The target was a DUF4123 domain-containing protein from Alkalimarinus. Its binding site lay mostly on loops, mixing charged side chains with small hydrophobic patches.

Target sequence: MSSLKSDLQLATLVLSETDAFDYLLIDGVKMEPVLQWVYQHIDNPEWYPLYKNTRYQDVLDISPCLVKVSIESDILHLFESELGPKGAAIWLRSPYELEVLGSTLSRLLWITTEDGRYLHYRFYDPTSLSRLMPALTSDECAELYRGTESITWFNAQQQSWQKMTLPKTEAPLPQPSDLVFKPQWLDALLTANE

Starting nanobody: EVQLVESGGGLVQAGGSLRLSCAASGSTISAYIRRWYRQAPGKQRELVASIRSDGSTYYVDSVKGRFTISRDNAENTLYLQMNSLKPEDTAVYYCWDLINEDTLEFYWGQGTQVTVSS

A model of the two together, with the target as the first chain:
Amino acid sequence: MSSLKSDLQLATLVLSETDAFDYLLIDGVKMEPVLQWVYQHIDNPEWYPLYKNTRYQDVLDISPCLVKVSIESDILHLFESELGPKGAAIWLRSPYELEVLGSTLSRLLWITTEDGRYLHYRFYDPTSLSRLMPALTSDECAELYRGTESITWFNAQQQSWQKMTLPKTEAPLPQPSDLVFKPQWLDALLTANE
Amino acid sequence: EVQLVESGGGLVQAGGSLRLSCAASGSTISAYIRRWYRQAPGKQRELVASIRSDGSTYYVDSVKGRFTISRDNAENTLYLQMNSLKPEDTAVYYCWDLINEDTLEFYWGQGTQVTVSS
């Protein structure tokens, strides 16, 4: 079953005993320029821009950028003190390697509404995560974010760290396809700054 | 829909100056980010300069100190002042506006040619 946890302290949430990889997913609009930050803080970084091989491939410099990291590095401290609270990044754990995870996550960038509109969706935005996650059932969450083991982000409205943990599955990763959003999911996302 | 129209390009000798303009129509609201890009023949399009809604700016190293990005919100116009031009600045220059940071709605201009002769 998928589970949502909240805590005032990131350290309480990030411990894991699984053999999964750690990643940052960095917002390329909020963290300009993303790759300068990456190369400044990580030796020989491994990264994947989610716009690669998509309709936005001509603006890779604003792409959300998936970066392989280690929980034992200073990167966790930078996430806690800077990137997470600014809404510029989220922390992912996944059993999949960088390119496999990156291409799988790229399918979430483009959604179709039930009335046929085709929209870019910033699934990596902490405000969007905070709005959508409560509107999903456990099964919906596991299907939508399949390929991830957990997602950790900062909820600025609650001033707390939140983590969604997804159940293990032996199901194959979803293929690239248009993702159809239910109206109530869109309502949750579109209830912005009242 | 937003439309972007660049102007001010042309032929100039090395060491000269040009001022590019990009007029935005279809909306009077400030864009979240406004940028200049350039593309030389056979090369990838590259960022030149960026200005955000809070006024902060960014420049690629090759133009820093020579180029200045600025905006006039009353006229909904973006500028690029290019000084001390070099032949390697020869390119088509495009403006680019990110209107909505949540949906990543952005628009490209059609481009204006800048040619710097020795």

Nothing here was measured: all structures and binding effects were computational predictions. Numbering runs sequentially along each chain, without an antibody scheme. Each variant was built on the best design so far, called the reference.

## Variant 1: position 58

The replacement was Y to L at position 58 in CDR2, where the tyrosine rested against target P33. With leucine, the binder was predicted to rank alongside the reference, which was retained. Leucine touched target E32 and P33, suggesting that a ring was not essential here.

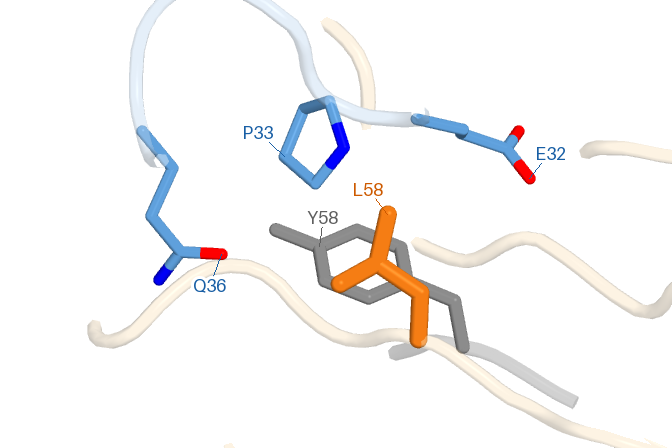
Y to L at position 58, with the old side chain gray, the new one orange, and target E32, P33 and Q36 blue. Each close-up shows one of several predicted models, with close polar atoms joined by dashes; a bond that most other predictions lack is treated as absent in the text.

## Variant 2: position 103

T to V at position 103 changed a CDR3 residue that only grazed target H120. Predicted binding trailed that of the reference. No reliable pose emerged, and so faint an original contact did not explain the loss.

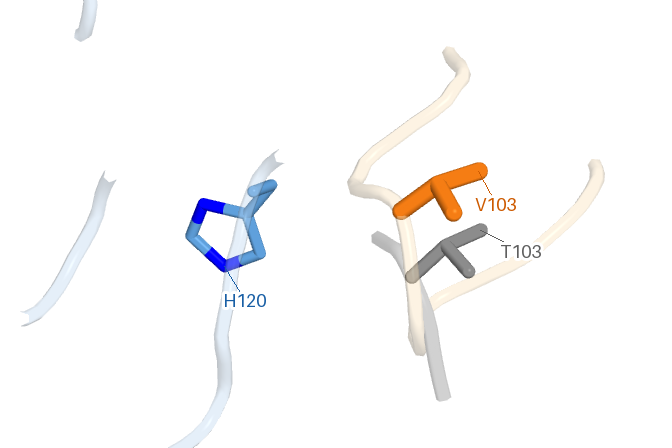
T to V at position 103, beside target H120.

## Variant 3: position 33

I to P at position 33 altered a CDR1 residue in marginal contact with target V29. This variant was dropped, as it was predicted to bind worse. Its pose was uncertain, but proline restricts the backbone and may have distorted the loop.

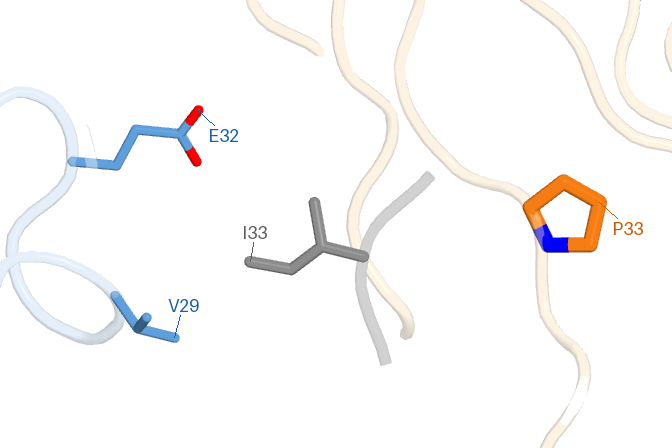
I to P at position 33, overlaid on the reference pose near target V29 and E32.

## Variant 4: positions 52 and 101

R to L at position 52 in CDR2 came with E to R at position 101 in CDR3. R52 had formed a salt bridge with target E32 and a hydrogen bond to the V29 backbone, while the backbone of E101 bonded to target R122. The target was expected to find this a far looser partner. No dependable pose was obtained. Losing the salt bridge or placing a positive charge near R122 could each have hurt.

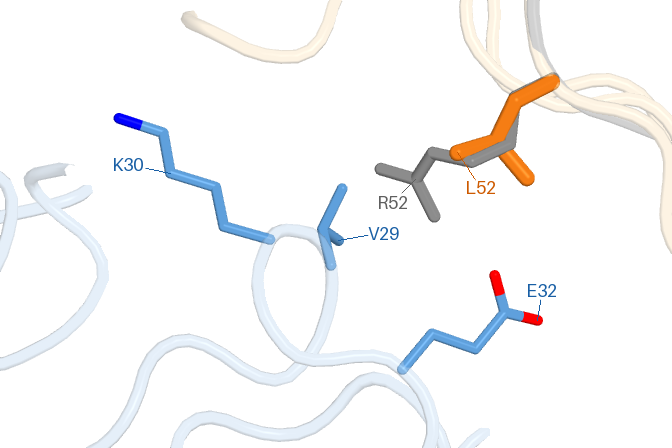
R to L at position 52, overlaid on the reference pose near target V29, K30 and E32.

## Variant 5: positions 52 and 106

R to N at position 52 was paired with F to D at position 106 in CDR3. The arginine had held target V29 and E32, and the phenylalanine lay against target Y56 and V59. The pair made the binder much less potent in the prediction. The model could not place it reliably. Both replacements plausibly removed useful contacts, but their effects could not be separated.

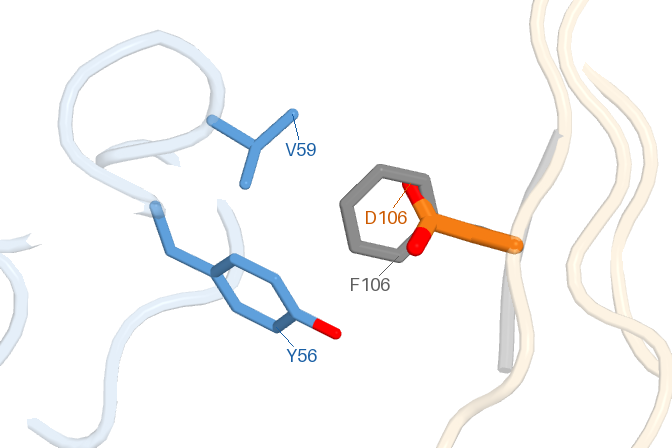
F to D at position 106, overlaid on the reference pose near target Y56 and V59.

## Variant 6: position 35

R to H at position 35 changed the CDR1 arginine that formed salt bridges with target E32 and D61. With histidine, the binder was predicted to rank far below the reference. The pose was unresolved, but a shorter, mostly neutral side chain probably could not span both acids.

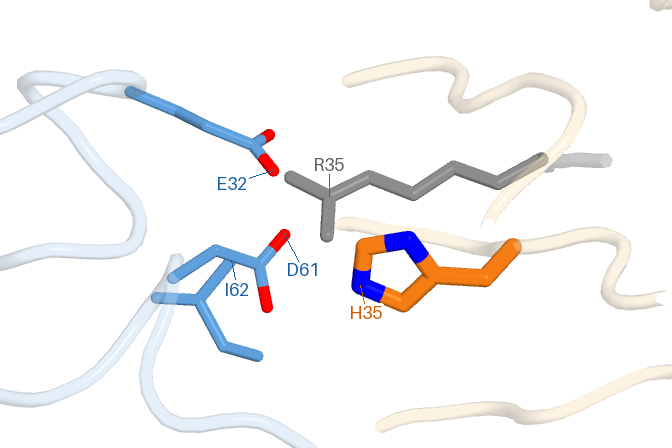
R to H at position 35, with target E32, D61 and I62.

## Variant 7: position 101

E to Y at position 101 replaced a glutamate that contacted target R122 through its own backbone. Computed binding surpassed that of the reference, and this variant took its place. The tyrosine hydrogen-bonded to target D27 and Y124 and lay against D27, V29 and R122. Nearby, binder D102 gained a backbone bond to target H120, while L104 traded its backbone bond to target Y56 for packing and lost touch with R122. A neutral ring with a hydroxyl likely suited the surroundings of D27 better than another acid.

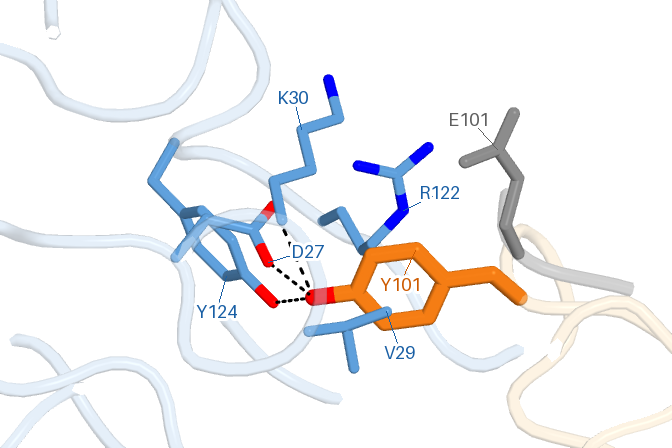
E to Y at position 101, among target D27, V29, R122 and Y124.

## Variant 8: position 50

S to K at position 50 changed a CDR2 serine that hydrogen-bonded to target E32. The variant was discarded, with far worse predicted binding. It gave no trustworthy pose; lysine may have been too long, despite its complementary charge.

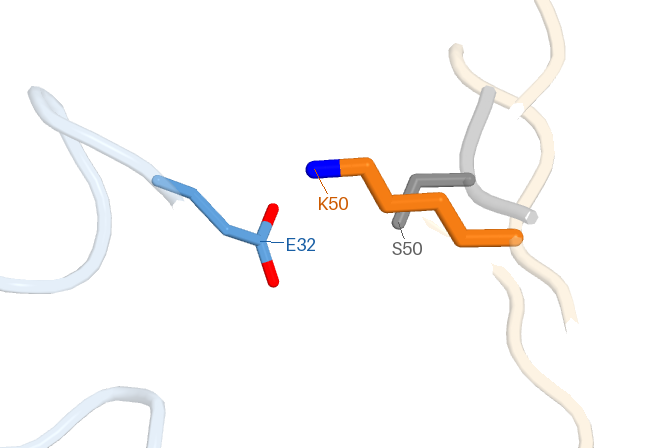
S to K at position 50, beside target E32.

## Variant 9: position 106

F to Y at position 106 added a hydroxyl to a ring resting on target V59. The target was predicted to find this a far tighter partner, so it became the reference. Y106 kept V59 and hydrogen-bonded to target D58. Binder W108 also bonded to D58, W96 reached V59, and the Y101 backbone bonded to target R122. The hydroxyl apparently added a polar anchor without sacrificing packing.

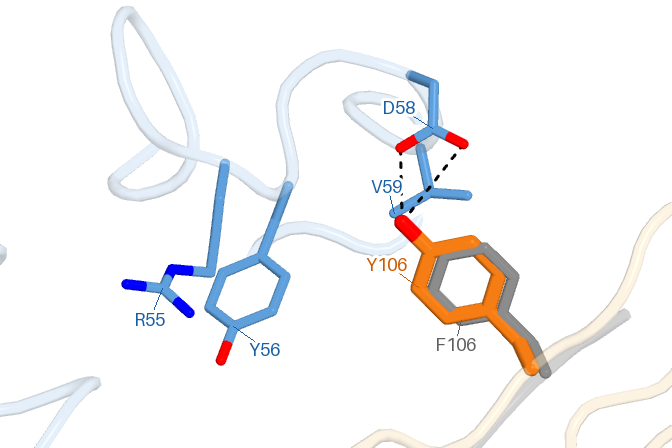
F to Y at position 106, with target Y56, D58 and V59.

## Variant 10: positions 32 and 101

Y to F at position 32 in CDR1 accompanied Y to L at position 101. Both tyrosines touched target V29, and Y101 also engaged D27, R122 and Y124. Together, the replacements lowered predicted binding potency. F32 still met V29, while L101 touched V29 and R122 but made none of the tyrosine's hydrogen bonds. That loss was the likelier cause, although it was not isolated.

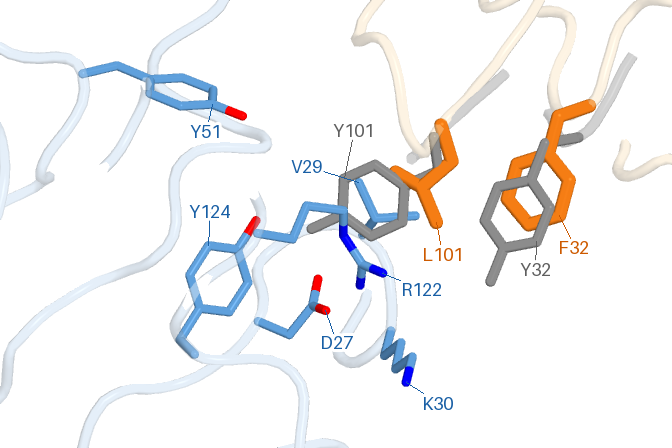
Y to L at position 101 and Y to F at position 32, with target D27, V29, R122 and Y124.

## Variant 11: position 58

Y to D at position 58 replaced a ring that now lay against target E32 and P33. With aspartate, the binder ranked below the reference in predicted binding. The new residue hardly reached E32, and binder Y101 lost its backbone bond to target R122. Since leucine had been tolerated, lost packing or repulsion from E32 seemed responsible.

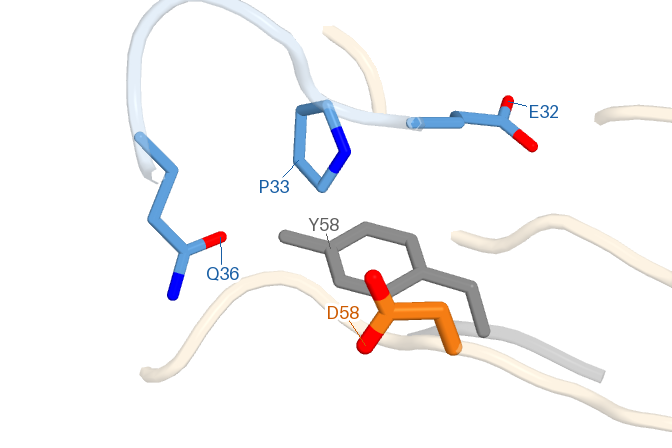
Y to D at position 58, near target E32, P33 and Q36.

## Variant 12: position 50

S to K at position 50 was tried again, now alongside Y106, with the serine still bonded to target E32 beforehand. Modelled binding fell far behind that of the reference. Lysine formed a salt bridge with E32, but binder R52 lost its bonds to both E32 and the target V29 backbone. The new charge appeared to displace a more valuable one.

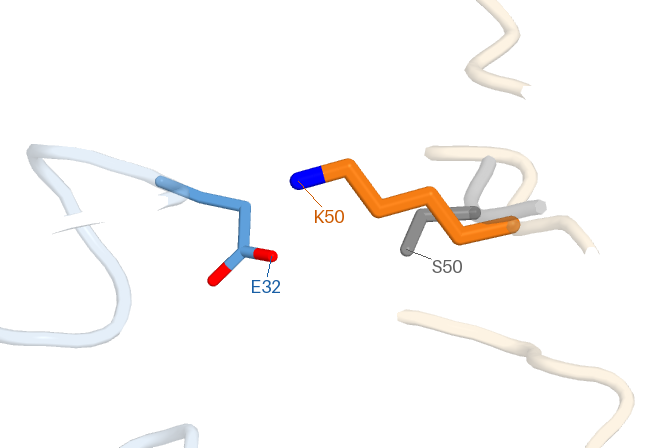
S to K at position 50, shown with target E32.

## Variant 13: position 50

S to H at position 50 exchanged the same partner of target E32 for a ring. This one was dropped for weaker predicted binding. Histidine kept a hydrogen bond to E32 and added packing, so the contacts did not explain the result. Together with lysine, it hinted at limited room.

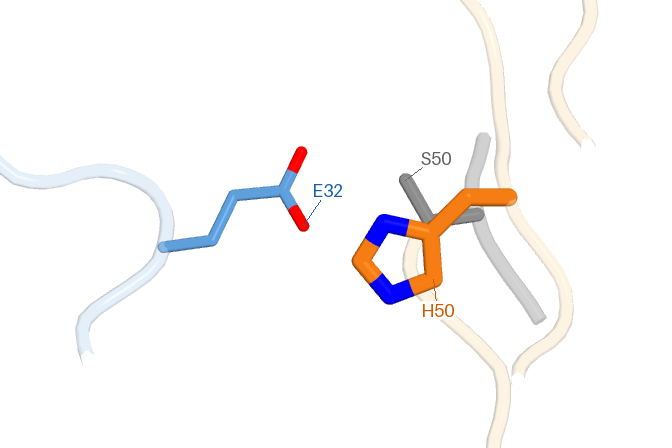
S to H at position 50, next to target E32.

## Variant 14: positions 33 and 104

I to M at position 33 was combined with L to M at position 104 in CDR3. I33 only brushed target V29, whereas L104 sat against target Y51, Y56 and H120. The target was expected to find this a tighter partner, and both replacements entered the reference. M104 kept the same neighbors, and M33 grazed V29 and E32. Binder Y58 gained a hydrogen bond to target Q36, while D102 lost its backbone bond to H120. Flexible methionines may have fitted better, but neither could be credited alone.

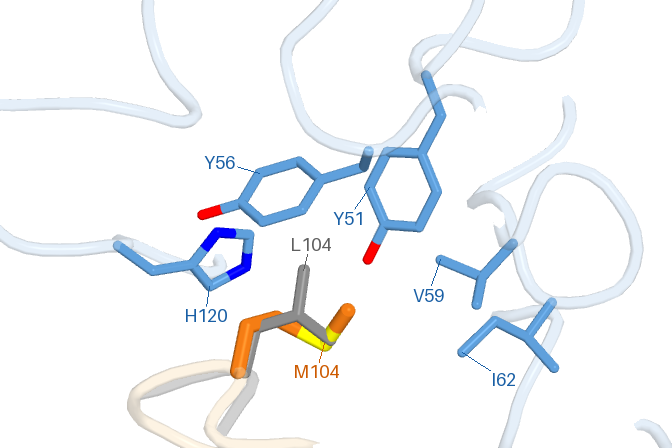
L to M at position 104, with target Y51, Y56 and H120.

## Variant 15: positions 32 and 103

Y to I at position 32 came with T to S at position 103. The old residues leaned on target V29 and skimmed target H120, respectively. The pair left the binder about equally potent in the prediction, so the reference stood. I32 made no steady contact, and S103 still skimmed H120. Binder D102 regained its bond to H120, while Y58 lost target E32 and Q36. Either the ring at 32 mattered little or the changes offset each other.

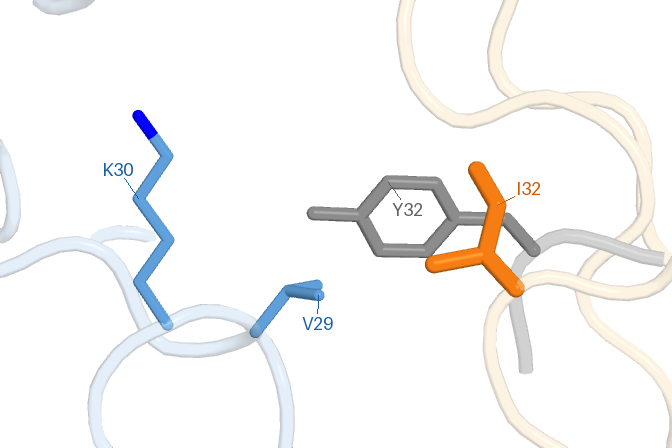
Y to I at position 32, near target V29 and K30.

## Variant 16: position 106

Y to R at position 106 replaced a tyrosine that lay against target Y56, D58 and V59 and hydrogen-bonded to D58. With arginine, the binder was predicted to rank far below the reference. R106 formed a salt bridge with D58 but lost the packing, and binder Y58 lost its bond to target Q36. Charge pairing apparently could not substitute for the ring.

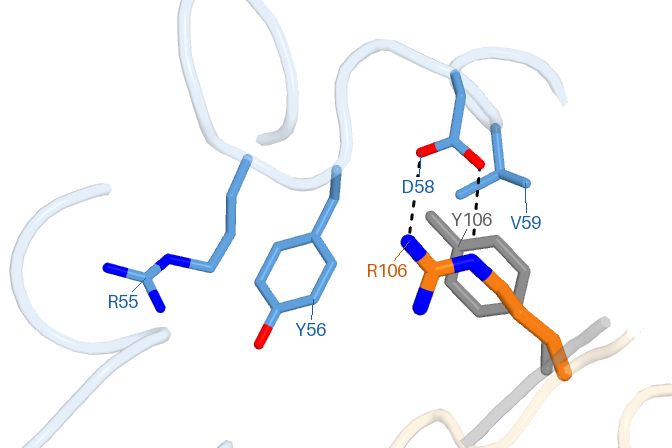
Y to R at position 106, with target Y56, D58 and V59.

## What the predictions favored

The best design was variant 14, predicted to bind far better than the start. It carried M33, Y101, M104 and Y106, and its interface was modelled with confidence.

Final sequence: EVQLVESGGGLVQAGGSLRLSCAASGSTISAYMRRWYRQAPGKQRELVASIRSDGSTYYVDSVKGRFTISRDNAENTLYLQMNSLKPEDTAVYYCWDLINYDTMEYYWGQGTQVTVSS

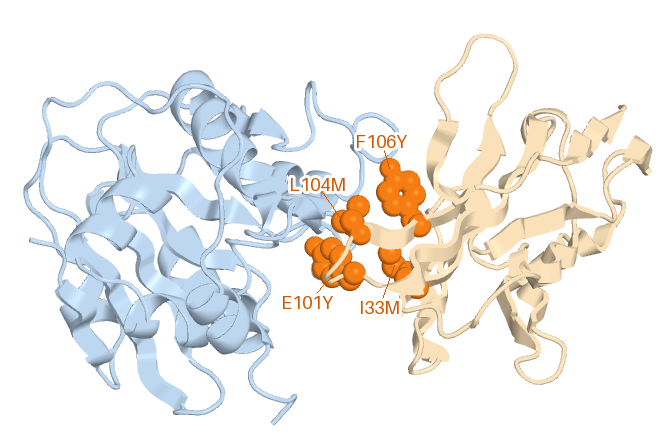
The final complex, with the target pale blue, the binder pale orange and the changed side chains as orange spheres.

The predictions favored tyrosines at binder positions 101 and 106, each combining ring packing with hydrogen bonding: to target D27 and Y124 for the first, and D58 for the second. They also favored arginines at 35 and 52 facing the target's acidic E32 and D61 patch, a small serine at 50, and a sizeable uncharged residue at 58. Methionines at 33 and 104 were supported only as a pair.

The replacements to avoid, by these predictions, were bulky residues at 50, proline at 33, histidine at 35, aspartate at 58 and valine at 103. A new salt bridge was also a poor trade when it cost aromatic packing or a neighbor's existing bonds.